Q: The target is the WYL domain of Mycobacterium tuberculosis PafC: QAPTESPAAAAVRAAVRNSRALTIDYYAASHDTLTTRIVDPIRVLLIGGHSYLEAWSREAEGVRLFRFDRIVDAAELGEPA
The starting design is a 74-residue minibinder: SEETLKIIREYVDIAFKEIKERGVSIEDYVKIYHIAAEVAKEMEKNGISKDIIELFYDYFHDRLFDLIDEAKKQ

Predicted complex (target, then binder):
Amino acid sequence: QAPTESPAAAAVRAAVRNSRALTIDYYAASHDTLTTRIVDPIRVLLIGGHSYLEAWSREAEGVRLFRFDRIVDAAELGEPA
Amino acid sequence: SEETLKIIREYVDIAFKEIKERGVSIEDYVKIYHIAAEVAKEMEKNGISKDIIELFYDYFHDRLFDLIDEAKKQ
């Protein structure tokens, strides 16, 4: 059986494929904070052995990268991007 | 620990000096994170544990977006 990914990672990949807005809970280790963000996914990047979600962050009003192993939870909004 | 944080900060400083020296835009995320990966390889070569290297990426990430947010205010 192929290695299973977390439900959060699966939701992220599906949102990228379907071009759907996504809510993520992201852990920022340097600030020791868990924040919820609404993002519009662009693509998945593999850099240096880490997978990143490239997405427009609605709160930040700009593109951000979110490291997959710091995305604690993710859910599609299911509405227009 | 305080010693661990000093190590992380020194390597994050090195990464951003390299970004500046190469003239890479701080918004060119693919190139930026490749430079971070090069620094992470150097950390590994210097015997720094995987746990500390993972924290390096988190601190690097946070500083990058703090800088981008500062640049947007100018």
């Amino acid at each position: 059986q192929a290695p299973t990914e977390s439900p959060a990672a699966a939701a992220v990949r599906a949102a990228v494929r379907n071009s759907r807005a996504l809510t993520i809970d992201y852990y920022a280790a340097s600030h020791d904070t868990l924040t919820t963000r609404i993002v519009d996914p662009i693509r998945v990047l593999l850099i240096g052995g880490h997978s990143y979600l490239e997405a427009w962050s609605r709160e930040a009003e700009g593109v951000r990268l979110f490291r997959f192993d710091r995305i604690v939870d993710a859910a599609e909004l299911g509405e227009p991007a | 620990s305080e010693e661990t944080l000093k190590i992380i900060r020194e390597y994050v400083d090195i990464a951003f000096k390299e970004i500046k020296e190469r003239g890479v835009s701080i918004e060119d995320y693919v190139k930026i994170y490749h430079i971070a990966a090069e620094v992470a390889k150097e950390m590994e070569k210097n015997g720094i544990s995987k746990d500390i290297i993972e924290l390096f990426y988190d601190y690097f990430h946070d500083r990058l977006f703090d800088l981008i947010d500062e640049a947007k205010k100018q």
How does it sit?

A: Every structure and outcome here is a computed prediction, untested by experiment. From binder helix 2, Tyr29, Tyr33 and His34 cover a patch formed by target Ile47, Tyr52, Val63 and Leu65. Along helix 3, binder Glu54, Asp58 and Asp69 form salt bridges with target Arg67, Arg70 and Arg64, respectively. Binder Tyr59 and Asp62 meet the target loop at Ser30.

Q: Does the binder attach better after Tyr57Thr/Asp62Leu?

A: No, it is predicted to attach about as before, so the starting design remains the parent. Binder position 57 only grazes the target either way. Leu62 gives up a hydrogen bond to target Ser30, suggesting that bond is dispensable here.

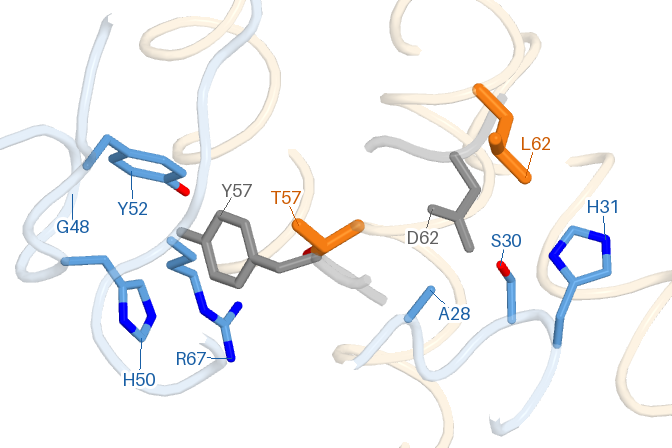
Tyr57Thr/Asp62Leu, with old side chains gray, new ones orange, and target residues including Ser30, His31 and Arg67 blue. Dashes in these pictures mark polar contacts in a single prediction; only those that persist from model to model count as bonds in the text.

Q: Would Glu27Leu/Phe65Tyr hurt binding?

A: No, it is predicted to help, and this mutant becomes the parent. Binder Tyr65 still rests against target Arg64 and adds a hydrogen bond to the backbone of target Leu65. Binder loop position 27 makes no lasting contact, so the new hydroxyl is a plausible explanation, though the pair does not isolate it.

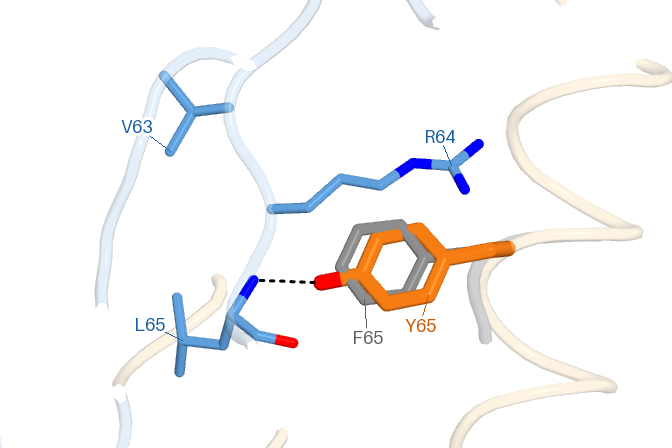
Phe65Tyr with target Val63, Arg64 and Leu65.

Q: Does Tyr59Gln/Asp62Ser make a better or worse binder?

A: A far worse one, by prediction. Binder Tyr59 had lain against target Ser30, and Asp62 had hydrogen-bonded to it. The mutant cannot be placed reliably, so a lost grip on that loop is only an inference.

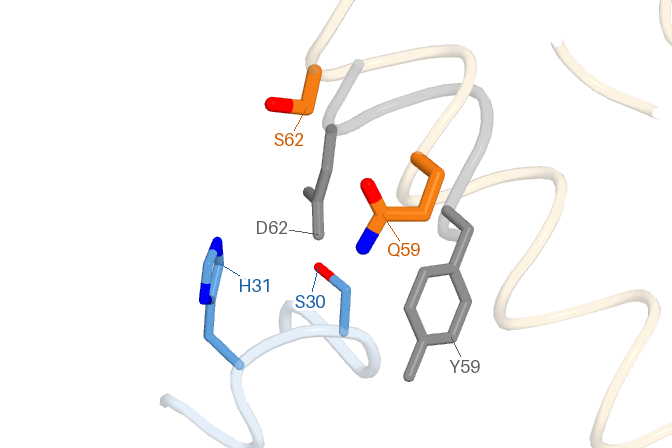
Tyr59Gln/Asp62Ser with target Ser30 and His31.

Q: Is it true that Asp62Ser/Asp69Tyr binds more poorly than the parent?

A: Yes, predicted binding is far poorer, again without a dependable pose. Tyrosine cannot replace binder Asp69's salt bridge to target Arg64, but Asp62Ser appears in the previous mutant too, so the blame cannot be assigned.

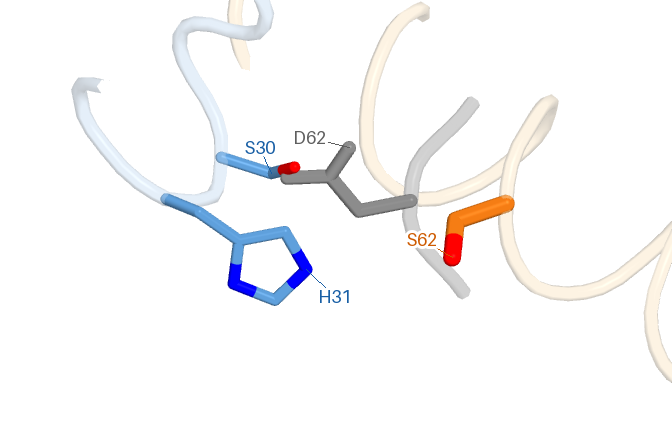
Asp62Ser with target Ser30 and His31.

Q: Weaker or stronger with Tyr59Ala/Lys72Ala?

A: Far weaker, as modelled, and the binder's placement is uncertain. Binder Tyr59 had leaned on target Ser30, while Lys72 had hydrogen-bonded to the backbone of target Ala60 and Glu61. Alanine is probably too short for either job.

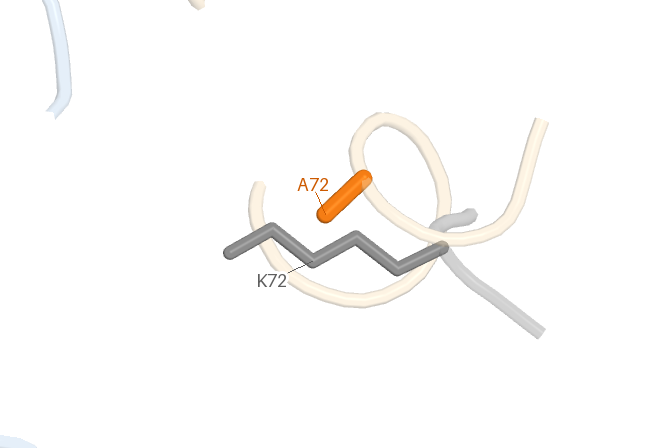
Lys72Ala, with the old binder laid onto the new pose and no target residue close enough to draw.

Q: Is Leu55Lys/His61Glu stronger or weaker than the parent?

A: Stronger in the prediction, and it becomes the parent. Binder Lys55 settles against target Ala29, which leucine only brushed, while position 61 loses its contact with target Tyr26. Binder Glu54 gains a salt bridge to target Arg70 and escapes the like charge of target Asp69. That improved charge pairing may explain the gain.

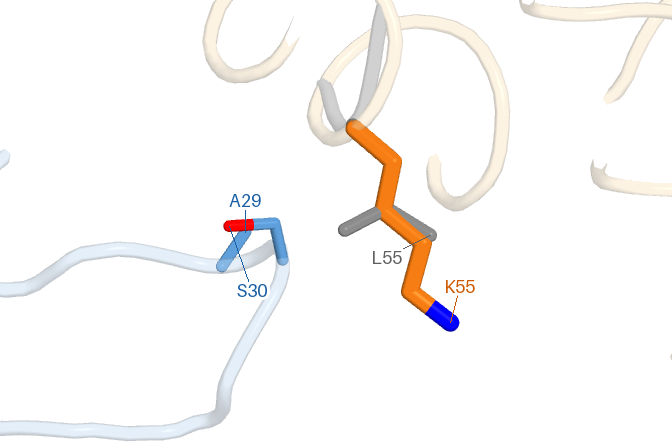
Leu55Lys with target Ala29 and Ser30, the old binder laid onto the new pose.

Q: After Lys55Ile/Tyr65Phe, does the binder attach better?

A: No, predicted attachment is about the same, and the parent stays. Binder Phe65 loses the hydrogen bond to target Leu65's backbone, while Ile55 touches target Ser30 as well as Ala29. The two effects may cancel.

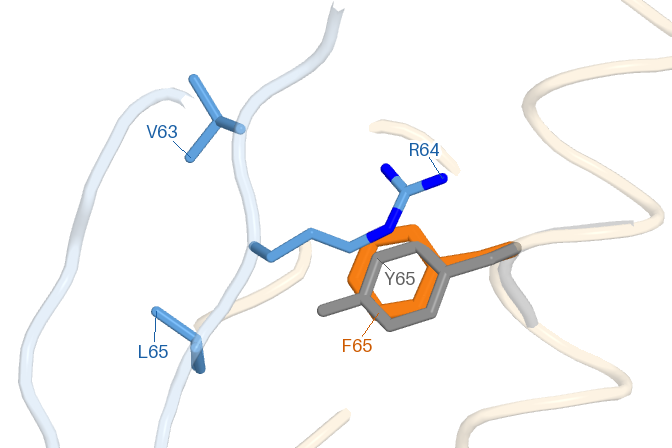
Tyr65Phe with target Val63, Arg64 and Leu65.

Q: Would Asp58Glu/Tyr65Asp hurt how it sticks?

A: Yes, it is predicted to hurt badly. Binder Glu58 keeps its bonds to the target loop and Arg70, though neighbouring Lys55 and Tyr59 lose their loop contacts. Binder Asp65 trades the ring and backbone bond for a salt bridge with target Arg64. Extra charge pairing apparently cannot make up for the lost fit.

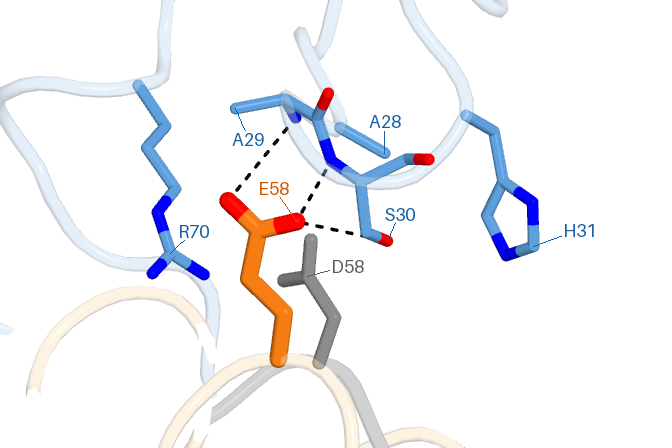
Asp58Glu with target Ala28, Ala29, Ser30 and Arg70.

Q: Does Asp62Glu/Ile68Met give a better or worse binder?

A: A better one, as computed, and it is the new parent. Neither position holds a steady target contact before or after. Elsewhere, binder Tyr29 gains a hydrogen bond to target Glu54, and binder Asp58 one to target Ser30, so the benefit may be indirect.

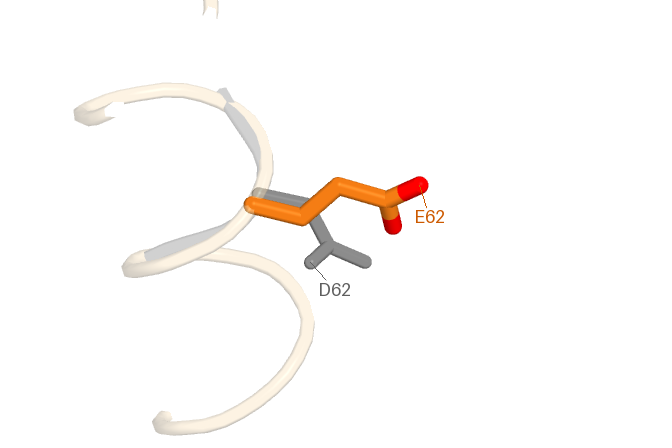
Asp62Glu, with no target residue near enough to draw.

Q: Is it true that Tyr33His/Asp66Pro binds more poorly than the parent?

A: No, predicted binding is slightly stronger, and both mutations are carried forward. Binder His33 covers target Ile47, Tyr52 and Leu65 as tyrosine did, and position 66 has no stable contact either way. Binder Tyr59 gains a hydrogen bond to target Ser30's backbone and contact with His31. Proline usually strains a helix, and other contacts are lost, so the cause is unclear.

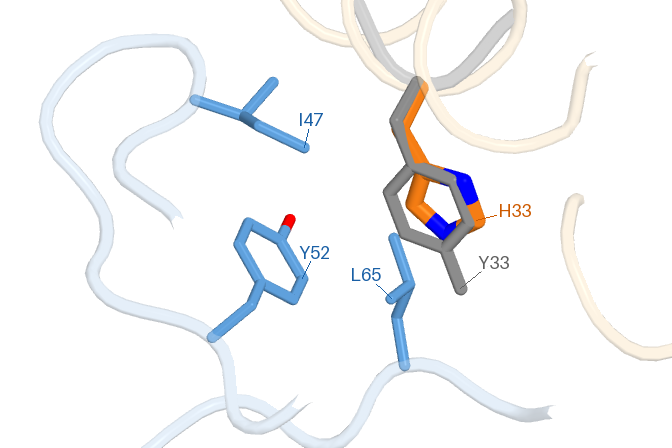
Tyr33His with target Ile47, Tyr52 and Leu65.

Q: Weaker or stronger with His34Asp/Tyr65Phe?

A: Far weaker, by prediction. Binder His34 had rested on target Ile47, which aspartate hardly reaches, and Phe65 loses the backbone bond. Since Tyr65Phe was tolerated alongside Lys55Ile, a charge beside the hydrophobic patch is a suspect, though not tested alone.

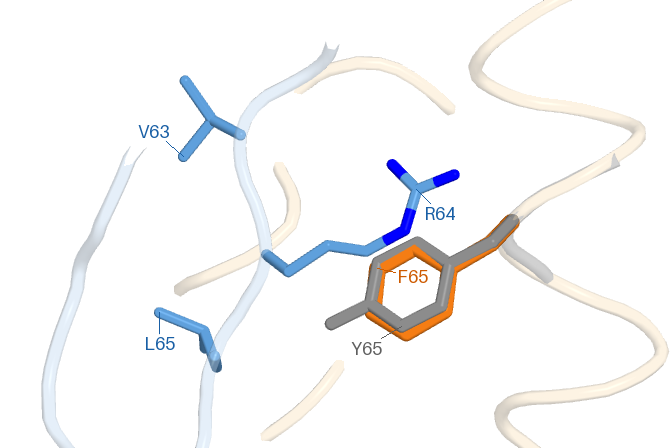
Tyr65Phe with target Val63, Arg64 and Leu65.

Q: Is Glu54Leu/Glu62Ser stronger or weaker than the parent?

A: Slightly weaker, as modelled. Binder Leu54 gives up salt bridges to target Arg67 and Arg70, and Ser62 lacks the hydrogen bonds that Glu62 makes to target Ser30 and His31 in this parent. Leucine's packing against target Ala29 and Arg70 may soften the loss.

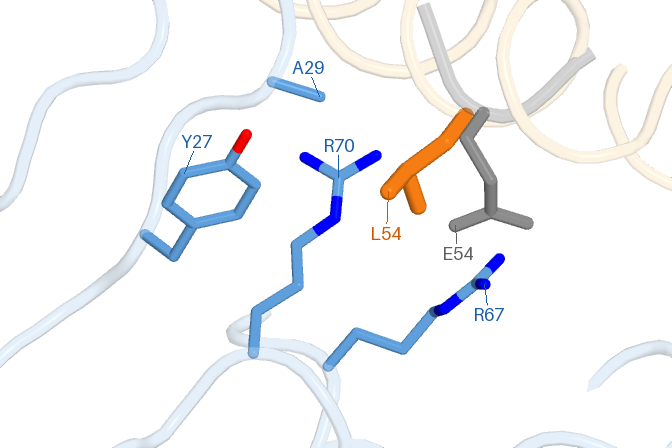
Glu54Leu with target Ala29, Arg67 and Arg70.

Q: Does the binder attach better after Glu62Asp/Tyr65Trp?

A: No, it is predicted to attach less well. Binder Asp62 hydrogen-bonds to target His31 but no longer to Ser30. Binder Trp65 spreads over target Tyr26, Arg64 and Phe66 but loses the backbone bond, so a larger ring may be no substitute for a well-placed hydroxyl.

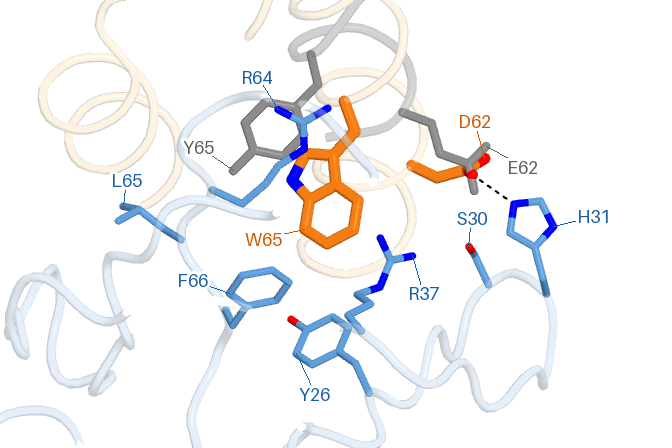
Glu62Asp/Tyr65Trp with target Tyr26, Ser30, His31, Arg64 and Phe66.

Q: Would Lys55Leu/Tyr65Phe hurt binding?

A: Yes, it is expected to hurt. Binder Leu55 still touches target Ala29, but Phe65 lacks the backbone bond, and binder Tyr59 loses its bond to target Ser30 and contact with His31. Unlike isoleucine earlier, leucine adds no Ser30 contact that might compensate.

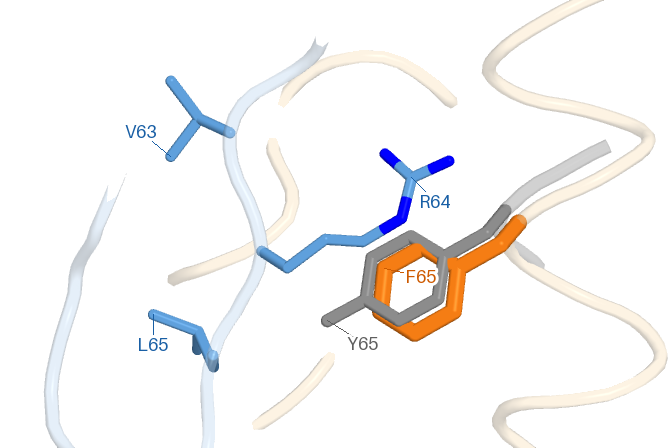
Tyr65Phe with target Val63, Arg64 and Leu65.

Q: Does Glu54Leu/Asp69Trp make a better or worse binder?

A: A far worse one in the prediction. Binder Leu54 again loses both salt bridges, while Trp69 lies against target Glu61 in place of aspartate's pairing with target Arg64. The same parent suffered only slightly from Glu54Leu/Glu62Ser, which points toward position 69, or toward losing salt bridges at both ends together.

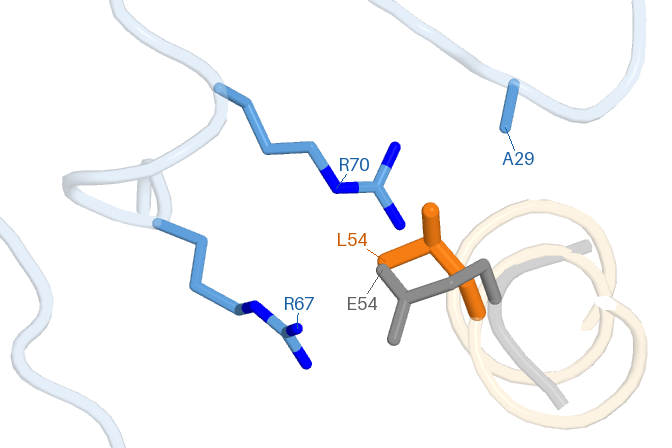
Glu54Leu with target Ala29, Arg67 and Arg70.

Q: Is it true that His33Leu/Tyr65Leu binds more poorly than the parent?

A: Yes, computed binding is far poorer. Binder Leu33 touches the same three target residues as histidine, and binder Leu65 keeps target Arg64 but not the backbone bond. Binder Tyr29 also loses hold of target Glu54 and Val63. Flat rings may seat these helices better than branched side chains.

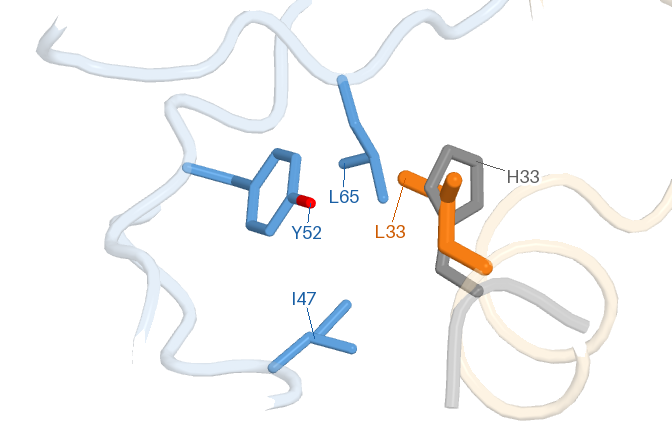
His33Leu with target Ile47, Tyr52 and Leu65.

Q: Which design comes out best overall?

A: The one carrying Glu27Leu/Tyr33His/Leu55Lys/His61Glu/Asp62Glu/Phe65Tyr/Asp66Pro/Ile68Met. It is predicted to bind far better than the start, with a confidently modelled interface. Its sequence is: SEETLKIIREYVDIAFKEIKERGVSILDYVKIHHIAAEVAKEMEKNGISKDIIEKFYDYFEERLYPLMDEAKKQ

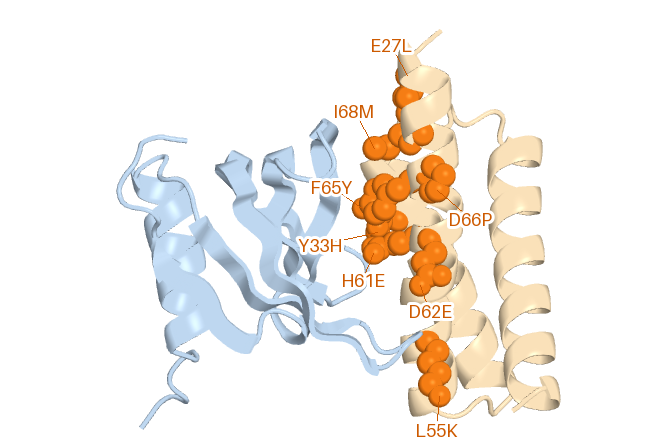
The final complex, with the target pale blue, the binder pale orange, and side chains that differ from the start as orange spheres.

Q: What does this target want from a binder?

A: The predictions favor rings at binder positions 29, 33 and 34, over the target's largely hydrophobic patch. On helix 3 they favor acids facing the target's arginines: Asp58, Asp69 and, apparently less critically, Glu54. Binder Asp58 also holds the target's Ala28 to His31 loop, together with Lys55, Tyr59 and Glu62. At binder position 65 they favor tyrosine, which both lies against target Arg64 and bonds to the neighbouring backbone.

They disfavor an acid at binder position 34, leucine at 33, removing the ring at 59 or 65, and a bulky aromatic at 69. Because the mutations come in pairs, each of these single-position preferences remains an inference.